# A nanobody against a DUF3303 domain-containing protein

The binder, a nanobody, covered a surface where a polar, charged helix lay beside strands rich in aromatic side chains. The target was a DUF3303 domain-containing protein from a Chloroflexota bacterium. All structures were computed rather than measured, as was every verdict on whether a substitution strengthened, weakened or preserved binding.

Target sequence: MLNLVFRYQNETQANAEFKRQVEYLKEGPGIEVVRAEWRNADDGLWGFAVQGTGSEGNTVCGFAGVRGNTLTILVVDGPPDPSVEELFGALVERTLQ

Starting nanobody: QVQLQESGGGLVQAGGSLRLSCAASGSISNIIDMDWDRQAPGKQRELVATITNSGSTDYADSVKGRFTISRDNAKNTVYLQMNSLKPEDTAVYYCNAWVVTRGGSFNDYWGQGTQVTVSS

Here is the predicted structure of the unmutated complex.
Amino acid sequence: MLNLVFRYQNETQANAEFKRQVEYLKEGPGIEVVRAEWRNADDGLWGFAVQGTGSEGNTVCGFAGVRGNTLTILVVDGPPDPSVEELFGALVERTLQ
Amino acid sequence: QVQLQESGGGLVQAGGSLRLSCAASGSISNIIDMDWDRQAPGKQRELVATITNSGSTDYADSVKGRFTISRDNAKNTVYLQMNSLKPEDTAVYYCNAWVVTRGGSFNDYWGQGTQVTVSS
Repeated sequence: MLNLVFRYQNETQANAEFKRQVEYLKEGPGIEVVRAEWRNADDGLWGFAVQGTGSEGNTVCGFAGVRGNTLTILVVDGPPDPSVEELFGALVERTLQ
Repeated sequence: QVQLQESGGGLVQAGGSLRLSCAASGSISNIIDMDWDRQAPGKQRELVATITNSGSTDYADSVKGRFTISRDNAKNTVYLQMNSLKPEDTAVYYCNAWVVTRGGSFNDYWGQGTQVTVSS
């Protein structure tokens, strides 16, 4: 599990990195992406989540979210088990709060 | 789908001014950033200015103090006021927008560009 929080000097720098992370997630290097979805909140949070399968048949989930000058990156990688997706969902929901 | 249309380019003498506009239309729920990029012949495209939906801005060093980006969120339109133009500002100027569509997709879109030519 990877949960990183970055602070930037300003909103434009955070958004620039967020957009790069969205492009990275859409391409899904090293995974076969099964689902990708936009996640958001009315308070100016922008979020993008993907779910896919790694080369070993593992479950890989990734999320990038931006609010103000703060970027959050979540990655959950584990066996093909519902607990992987449940952990990911809980972490994303906490970020959207 | 989503379309971006630039306007306002043209030929101007050094020291002059131009105002570029770019209107986004189509199935738009929201737009995060709107940017102006430019590409001169034989050069790589470069970011000129960016503006967030909250109004935060940033500029390339080469245009700071001379160019001003602004947006009208109600019209999904971005502007670039270009003052004190120099021959090195000669380029095709492109509008870019990061759009959440009404169908929930999230993509960037580009206009076809507008030529700005600054003569000495």

Numbering ran sequentially along each chain, not by an antibody scheme. Each step altered the running best, initially the starting nanobody, and was compared with it.

## The helix and the aromatic strands

Step 1 changed isoleucine 32 to phenylalanine in CDR1, and tryptophan 98 to phenylalanine and serine 105 to threonine in CDR3. Predicted binding was greatly improved, and this became the running best. Ile32 had rested on target Trp38 and Trp46, whereas Phe32 spanned target Asn15, Phe18, Lys19, Trp46 and Val66, plausibly filling the space between helix and strands. Phe98 stayed against target Lys19 and exchanged Glu23 for the nonpolar Val22. Position 105 made no lasting contact either way. No substitution could be credited individually.

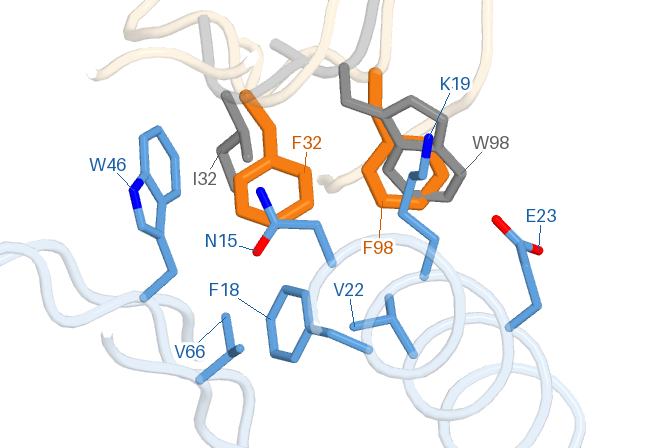
Isoleucine 32 and tryptophan 98 to phenylalanine near target Phe18, Lys19, Val22 and Trp46, with old side chains gray, new ones orange and target residues blue. Only one of the repeated predictions is pictured each time, with dashes for its possible hydrogen bonds; the text goes by what most predictions agree on, which may be fewer bonds.

Step 2, isoleucine 31 to tyrosine, phenylalanine 32 to leucine and valine 100 to tyrosine, came out behind in the prediction. Leu32 fell short of target Val66. Tyr100 added target Glu37 to its Trp38 contact, while position 31 still only grazed target Trp46. Binder Asn30 also left Trp46, and binder Asn107 lost its hydrogen bond to target Lys26.

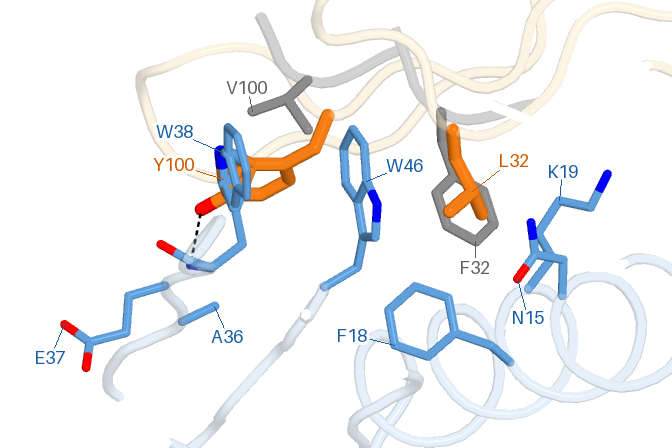
Phenylalanine 32 to leucine and valine 100 to tyrosine, with target Phe18, Glu37, Trp38 and Trp46.

Step 3 took phenylalanine 32 to glutamate, asparagine 53 to methionine and glycine 104 to asparagine. The calculation strongly disfavored it and found no reliable placement for the binder. Previously, Asn53 had leaned on target Trp46 and Gly104 had brushed target Trp38. A charge in the largely nonpolar site of Phe32 was a likely cost, though not an isolated one.

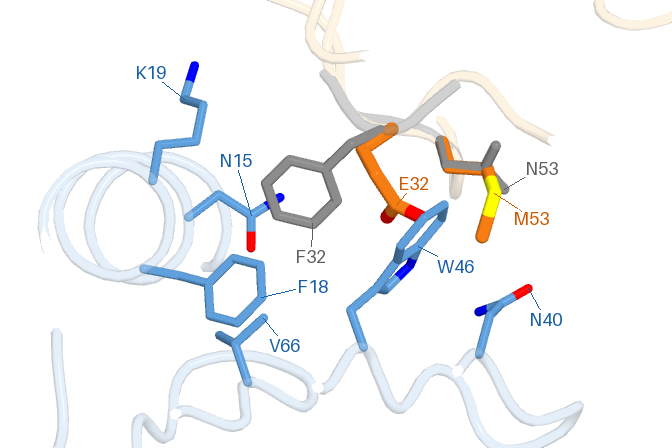
Phenylalanine 32 to glutamate and asparagine 53 to methionine, overlaid on the earlier pose beside target Phe18, Trp46 and Val66.

In step 4, valine 100 to isoleucine gave a poorer predicted binder. The longer side chain kept target Trp38 and also reached Trp46, so the contacts did not explain the decline.

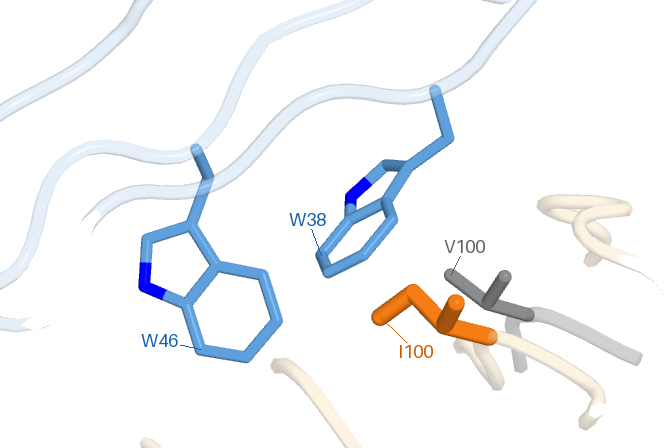
Valine 100 to isoleucine, with target Trp38 and Trp46.

Step 5 combined serine 29 to leucine, phenylalanine 32 to histidine and aspartate 33 to tyrosine, and predicted binding was sharply reduced. Leu29 settled against target Trp38, but the smaller, more polar His32 missed target Lys19 and Val66. Tyr33 still touched target Asn15, without the aspartate's hydrogen bond to it or salt bridge to Lys19. Binder Asp108 paired with Lys19 instead and binder Phe98 reached target Phe18, while binder Thr52 lost target Glu11 and Thr12.

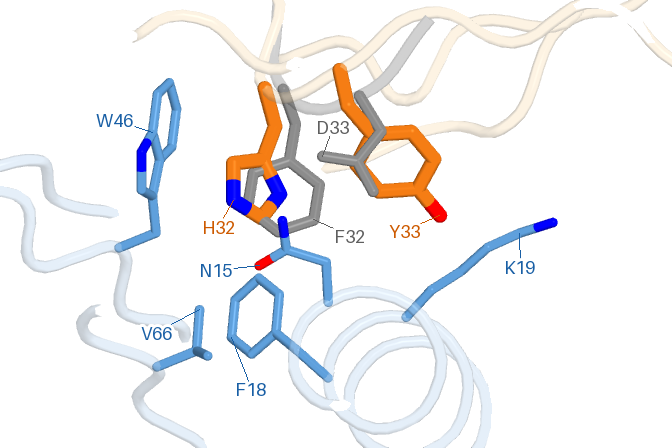
Phenylalanine 32 to histidine and aspartate 33 to tyrosine, with target Asn15, Phe18, Lys19 and Val66.

## The two ends of the helix

Step 6, aspartate 58 to leucine, valine 100 to isoleucine and phenylalanine 106 to tyrosine, came out far behind in the prediction. Leu58 kept target Thr12, and Ile100 again reached target Trp46. Phe106 had nestled among target Phe18, Val22, Trp46 and Phe48. Tyr106 hydrogen-bonded to target Glu23 and met Trp38, but gave up Phe18, Trp46 and the backbone hydrogen bond to Lys26. Its hydroxyl may have drawn the ring out of position, although Ile100 was already unfavorable alone.

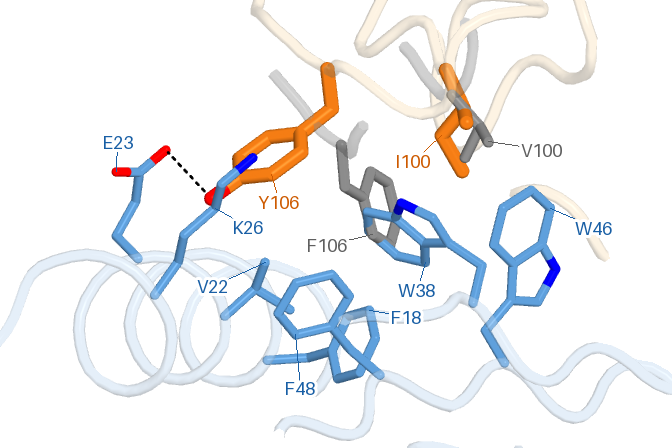
Phenylalanine 106 to tyrosine and valine 100 to isoleucine, with target Phe18, Glu23, Trp38 and Trp46.

Step 7 changed aspartate 33 to glycine, serine 56 to asparagine and threonine 57 to tryptophan. It was a much poorer predicted binder, with no dependable bound arrangement. Glycine removed the carboxylate that had engaged target Asn15 and Lys19. In CDR2, Ser56 had hydrogen-bonded to target Glu11, and Thr57 had skimmed target Thr12. The responsible substitution could not be identified.

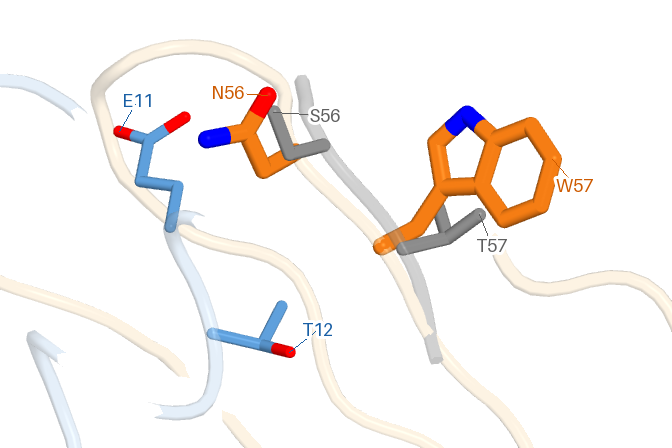
Serine 56 to asparagine and threonine 57 to tryptophan, overlaid on the earlier pose beside target Glu11 and Thr12.

Step 8, serine 54 to aspartate, serine 56 to aspartate and glycine 104 to methionine, was disfavored by the calculation. Both serines had hydrogen-bonded to target Glu11. The aspartates lost those bonds and placed negative charge beside a negative residue, which probably outweighed any benefit from Met104 lying against target Trp38.

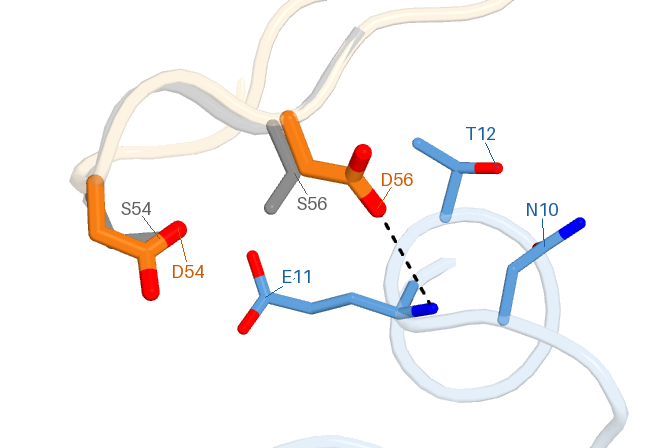
Serines 54 and 56 to aspartate, with target Asn10, Glu11 and Thr12.

With asparagine 107 to valine, step 9 came out ahead in the prediction and became the running best. Val107 gave up the hydrogen bond to target Lys26 and hardly touched it, but binder Gly104 gained a backbone-to-backbone hydrogen bond with target Trp38. Valine favors extended backbones and may have helped CDR3 align with that strand.

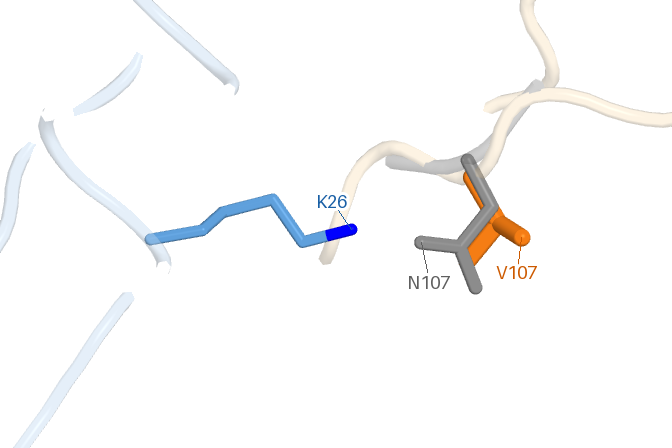
Asparagine 107 to valine, with target Lys26.

## Around target Trp46 and Lys19

Step 10, asparagine 53 to serine, left predicted binding essentially unchanged, and the running best stood. The shorter serine kept only a glancing contact with target Trp46, suggesting that the asparagine's packing there contributed little.

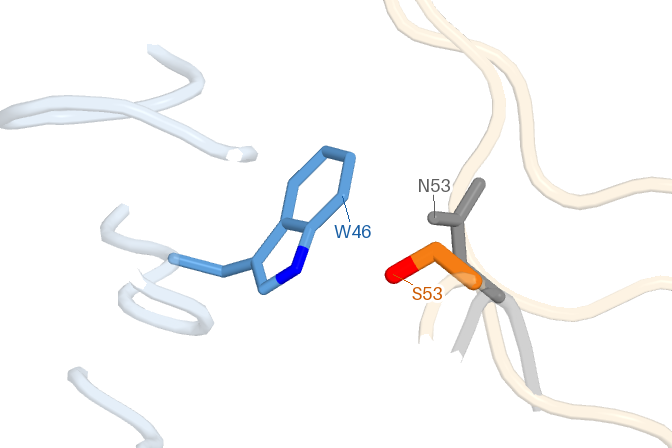
Asparagine 53 to serine, with target Trp46.

In step 11, phenylalanine 32 to leucine alone greatly reduced predicted binding. Leu32 retained target Asn15, Phe18 and Trp46 but lost Lys19 and Val66, and a new contact between binder Val100 and Trp46 did not compensate. The site appeared to need the ring's breadth as well as its hydrophobicity. The same substitution had accompanied a milder decline in step 2, in a different background.

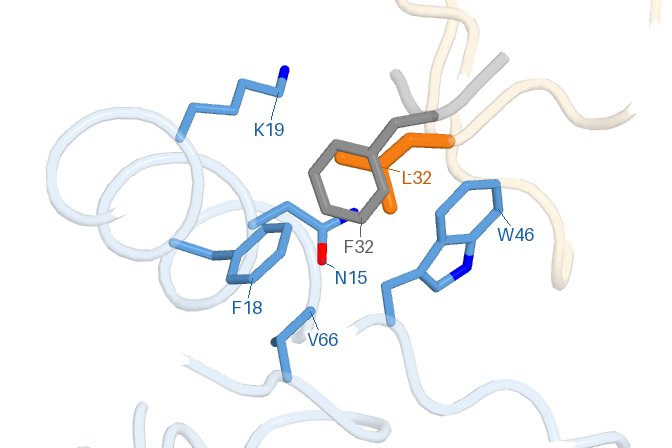
Phenylalanine 32 to leucine, with target Asn15, Phe18, Lys19, Trp46 and Val66.

Step 12 brought aspartate 33 to glutamine, valine 100 to arginine and glycine 104 to leucine. It fell far behind in the prediction, and the binder could not be placed with confidence. Glutamine lacked the charge to pair with target Lys19, arginine put a long cation where valine had met target Trp38, and leucine restricted the backbone that had bonded to Trp38. Any of these could have contributed.

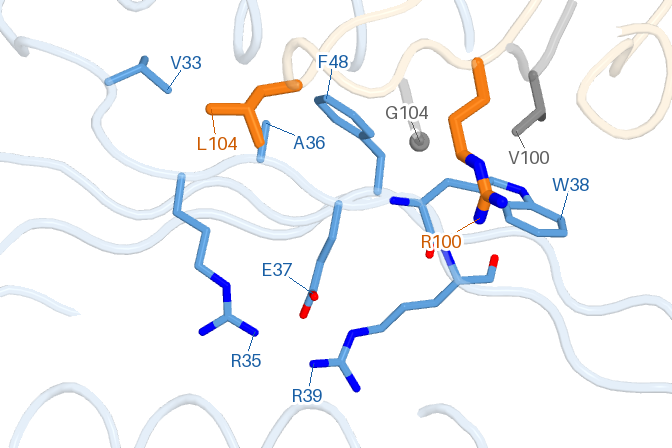
Glycine 104 to leucine and valine 100 to arginine, overlaid on the earlier pose beside target Arg35, Glu37, Trp38 and Phe48.

Step 13, isoleucine 31 to leucine, phenylalanine 98 to glutamate and valine 100 to alanine, was strongly disfavored by the calculation. Leu31 remained peripheral, and Ala100 touched target Trp38 and Trp46. Glu98 left target Val22 and formed a salt bridge with Lys19, while binder Asp33 and Asp35 lost theirs. Despite new hydrogen bonds elsewhere, the extra acid seemed merely to displace existing partners at the cost of nonpolar packing.

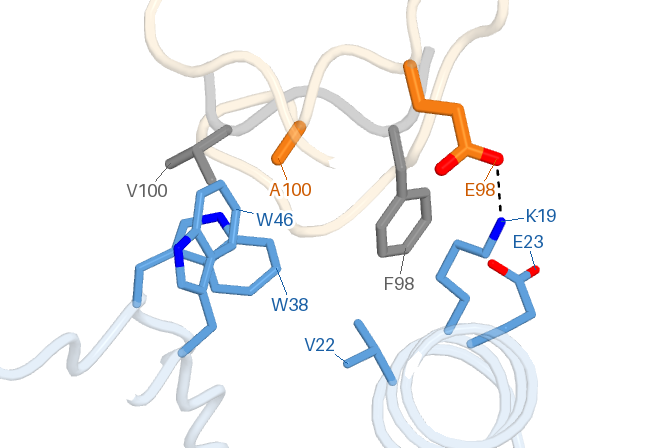
Phenylalanine 98 to glutamate and valine 100 to alanine, with target Lys19, Val22, Trp38 and Trp46.

Predicted binding was about the same after step 14, aspartate 35 to tyrosine, which was not carried forward. Tyr35 only brushed target Lys19, and the salt bridges from both Asp35 and binder Asp33 disappeared, as did the contact from binder Phe32 to that lysine. Binder Asp108 paired with it instead, and binder Phe106 and Val100 gained packing on the strands, perhaps offsetting the losses.

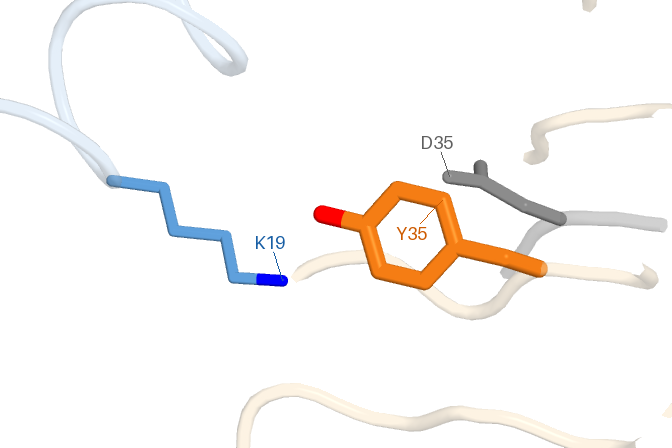
Aspartate 35 to tyrosine, with target Lys19.

## The CDR2 and CDR3 flanks

Step 15 changed phenylalanine 32 to serine, threonine 52 to histidine and phenylalanine 106 to methionine, yielding a far poorer predicted binder with no trustworthy pose. It removed both rings that had lain against target Phe18 and Trp46, along with the hydroxyl bonded to target Glu11. Their separate costs were unresolved.

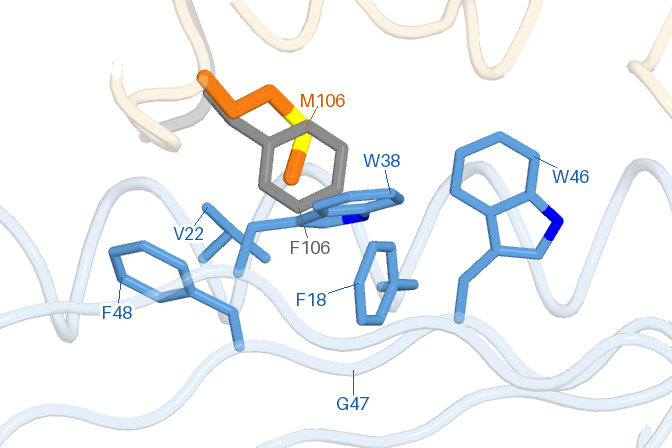
Phenylalanine 106 to methionine, overlaid on the earlier pose beside target Phe18, Val22, Trp38, Trp46 and Phe48.

Threonine 52 to histidine alone, in step 16, reduced predicted binding. Thr52 had hydrogen-bonded to target Glu11 and fitted against Thr12, whereas His52 made only marginal contacts. Binder Asp33 lost target Asn15 and binder Thr50 lost Thr12, although binder Asp58 gained a hydrogen bond to Thr12. The bulkier ring probably disturbed the fit along the helix.

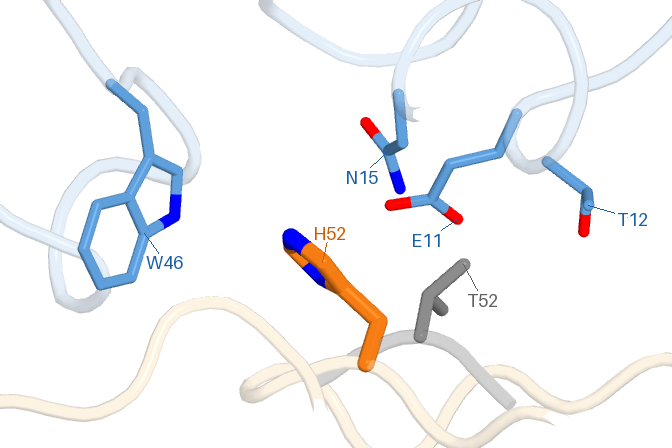
Threonine 52 to histidine, with target Glu11, Thr12, Asn15 and Trp46.

Step 17, asparagine 53 to histidine, came out level in the prediction and was not kept. Histidine rested on target Trp46 as asparagine had, again suggesting a tolerant position.

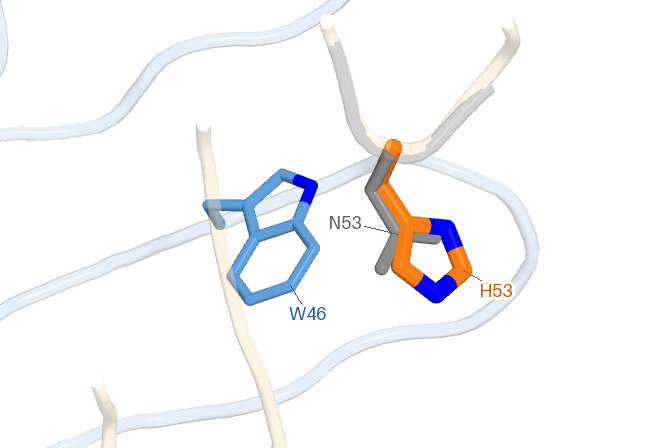
Asparagine 53 to histidine, with target Trp46.

Step 18, aspartate 108 to proline, was heavily disfavored by the calculation. Neither residue held a steady target contact. However, binder Asp35 lost its salt bridge to target Lys19, binder Phe98 left target Val22, and the backbone-to-backbone bond from binder Gly104 to target Trp38 gave way to a different hydrogen bond. Despite some new contacts, proline's rigid backbone may have distorted CDR3.

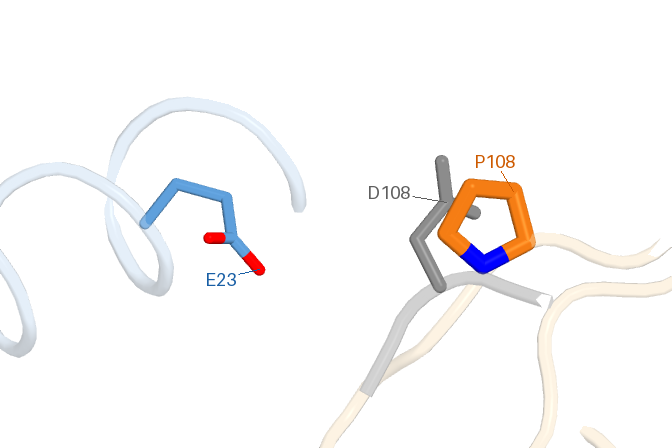
Aspartate 108 to proline, with target Glu23.

## What the target surface wanted

The best design overall came from step 9 and carried Phe32, Phe98, Thr105 and Val107. It was a far better predicted binder than the start, with a confidently modelled interface.

Final nanobody: QVQLQESGGGLVQAGGSLRLSCAASGSISNIFDMDWDRQAPGKQRELVATITNSGSTDYADSVKGRFTISRDNAKNTVYLQMNSLKPEDTAVYYCNAFVVTRGGTFVDYWGQGTQVTVSS

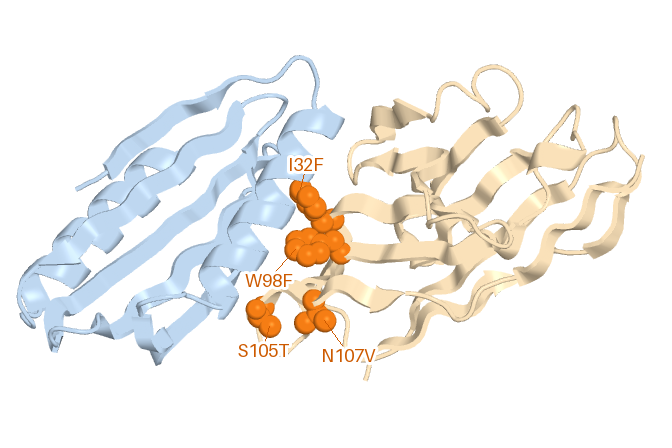
The whole final complex, with the target pale blue, the binder pale orange and side chains that differ from the start as orange spheres.

The predictions favored a broad, nonpolar ring at binder position 32, reaching from target Phe18 and Lys19 to Trp46 and Val66. Phenylalanines at binder positions 98 and 106 covered target Val22 and its neighbors, though neither was tested alone. In CDR3, the calculation preferred valine to isoleucine at 100 and to asparagine at 107, with Gly104 bonding to the target's Trp38 backbone.

Along the helix, the favored design offered small hydroxyl side chains at binder positions 52, 54 and 56 to target Glu11, and Asp33 to target Asn15 and Lys19. Every variant replacing Asp33 fared much worse in the prediction, always alongside other substitutions. Binder position 35 tolerated tyrosine, and 53 accepted serine or histidine.

The predictions argued against smaller or polar residues at binder position 32, histidine at 52, proline at 108 and, less directly, acids facing target Glu11. An added contact was no guarantee of better predicted binding, especially when it disturbed those already in place.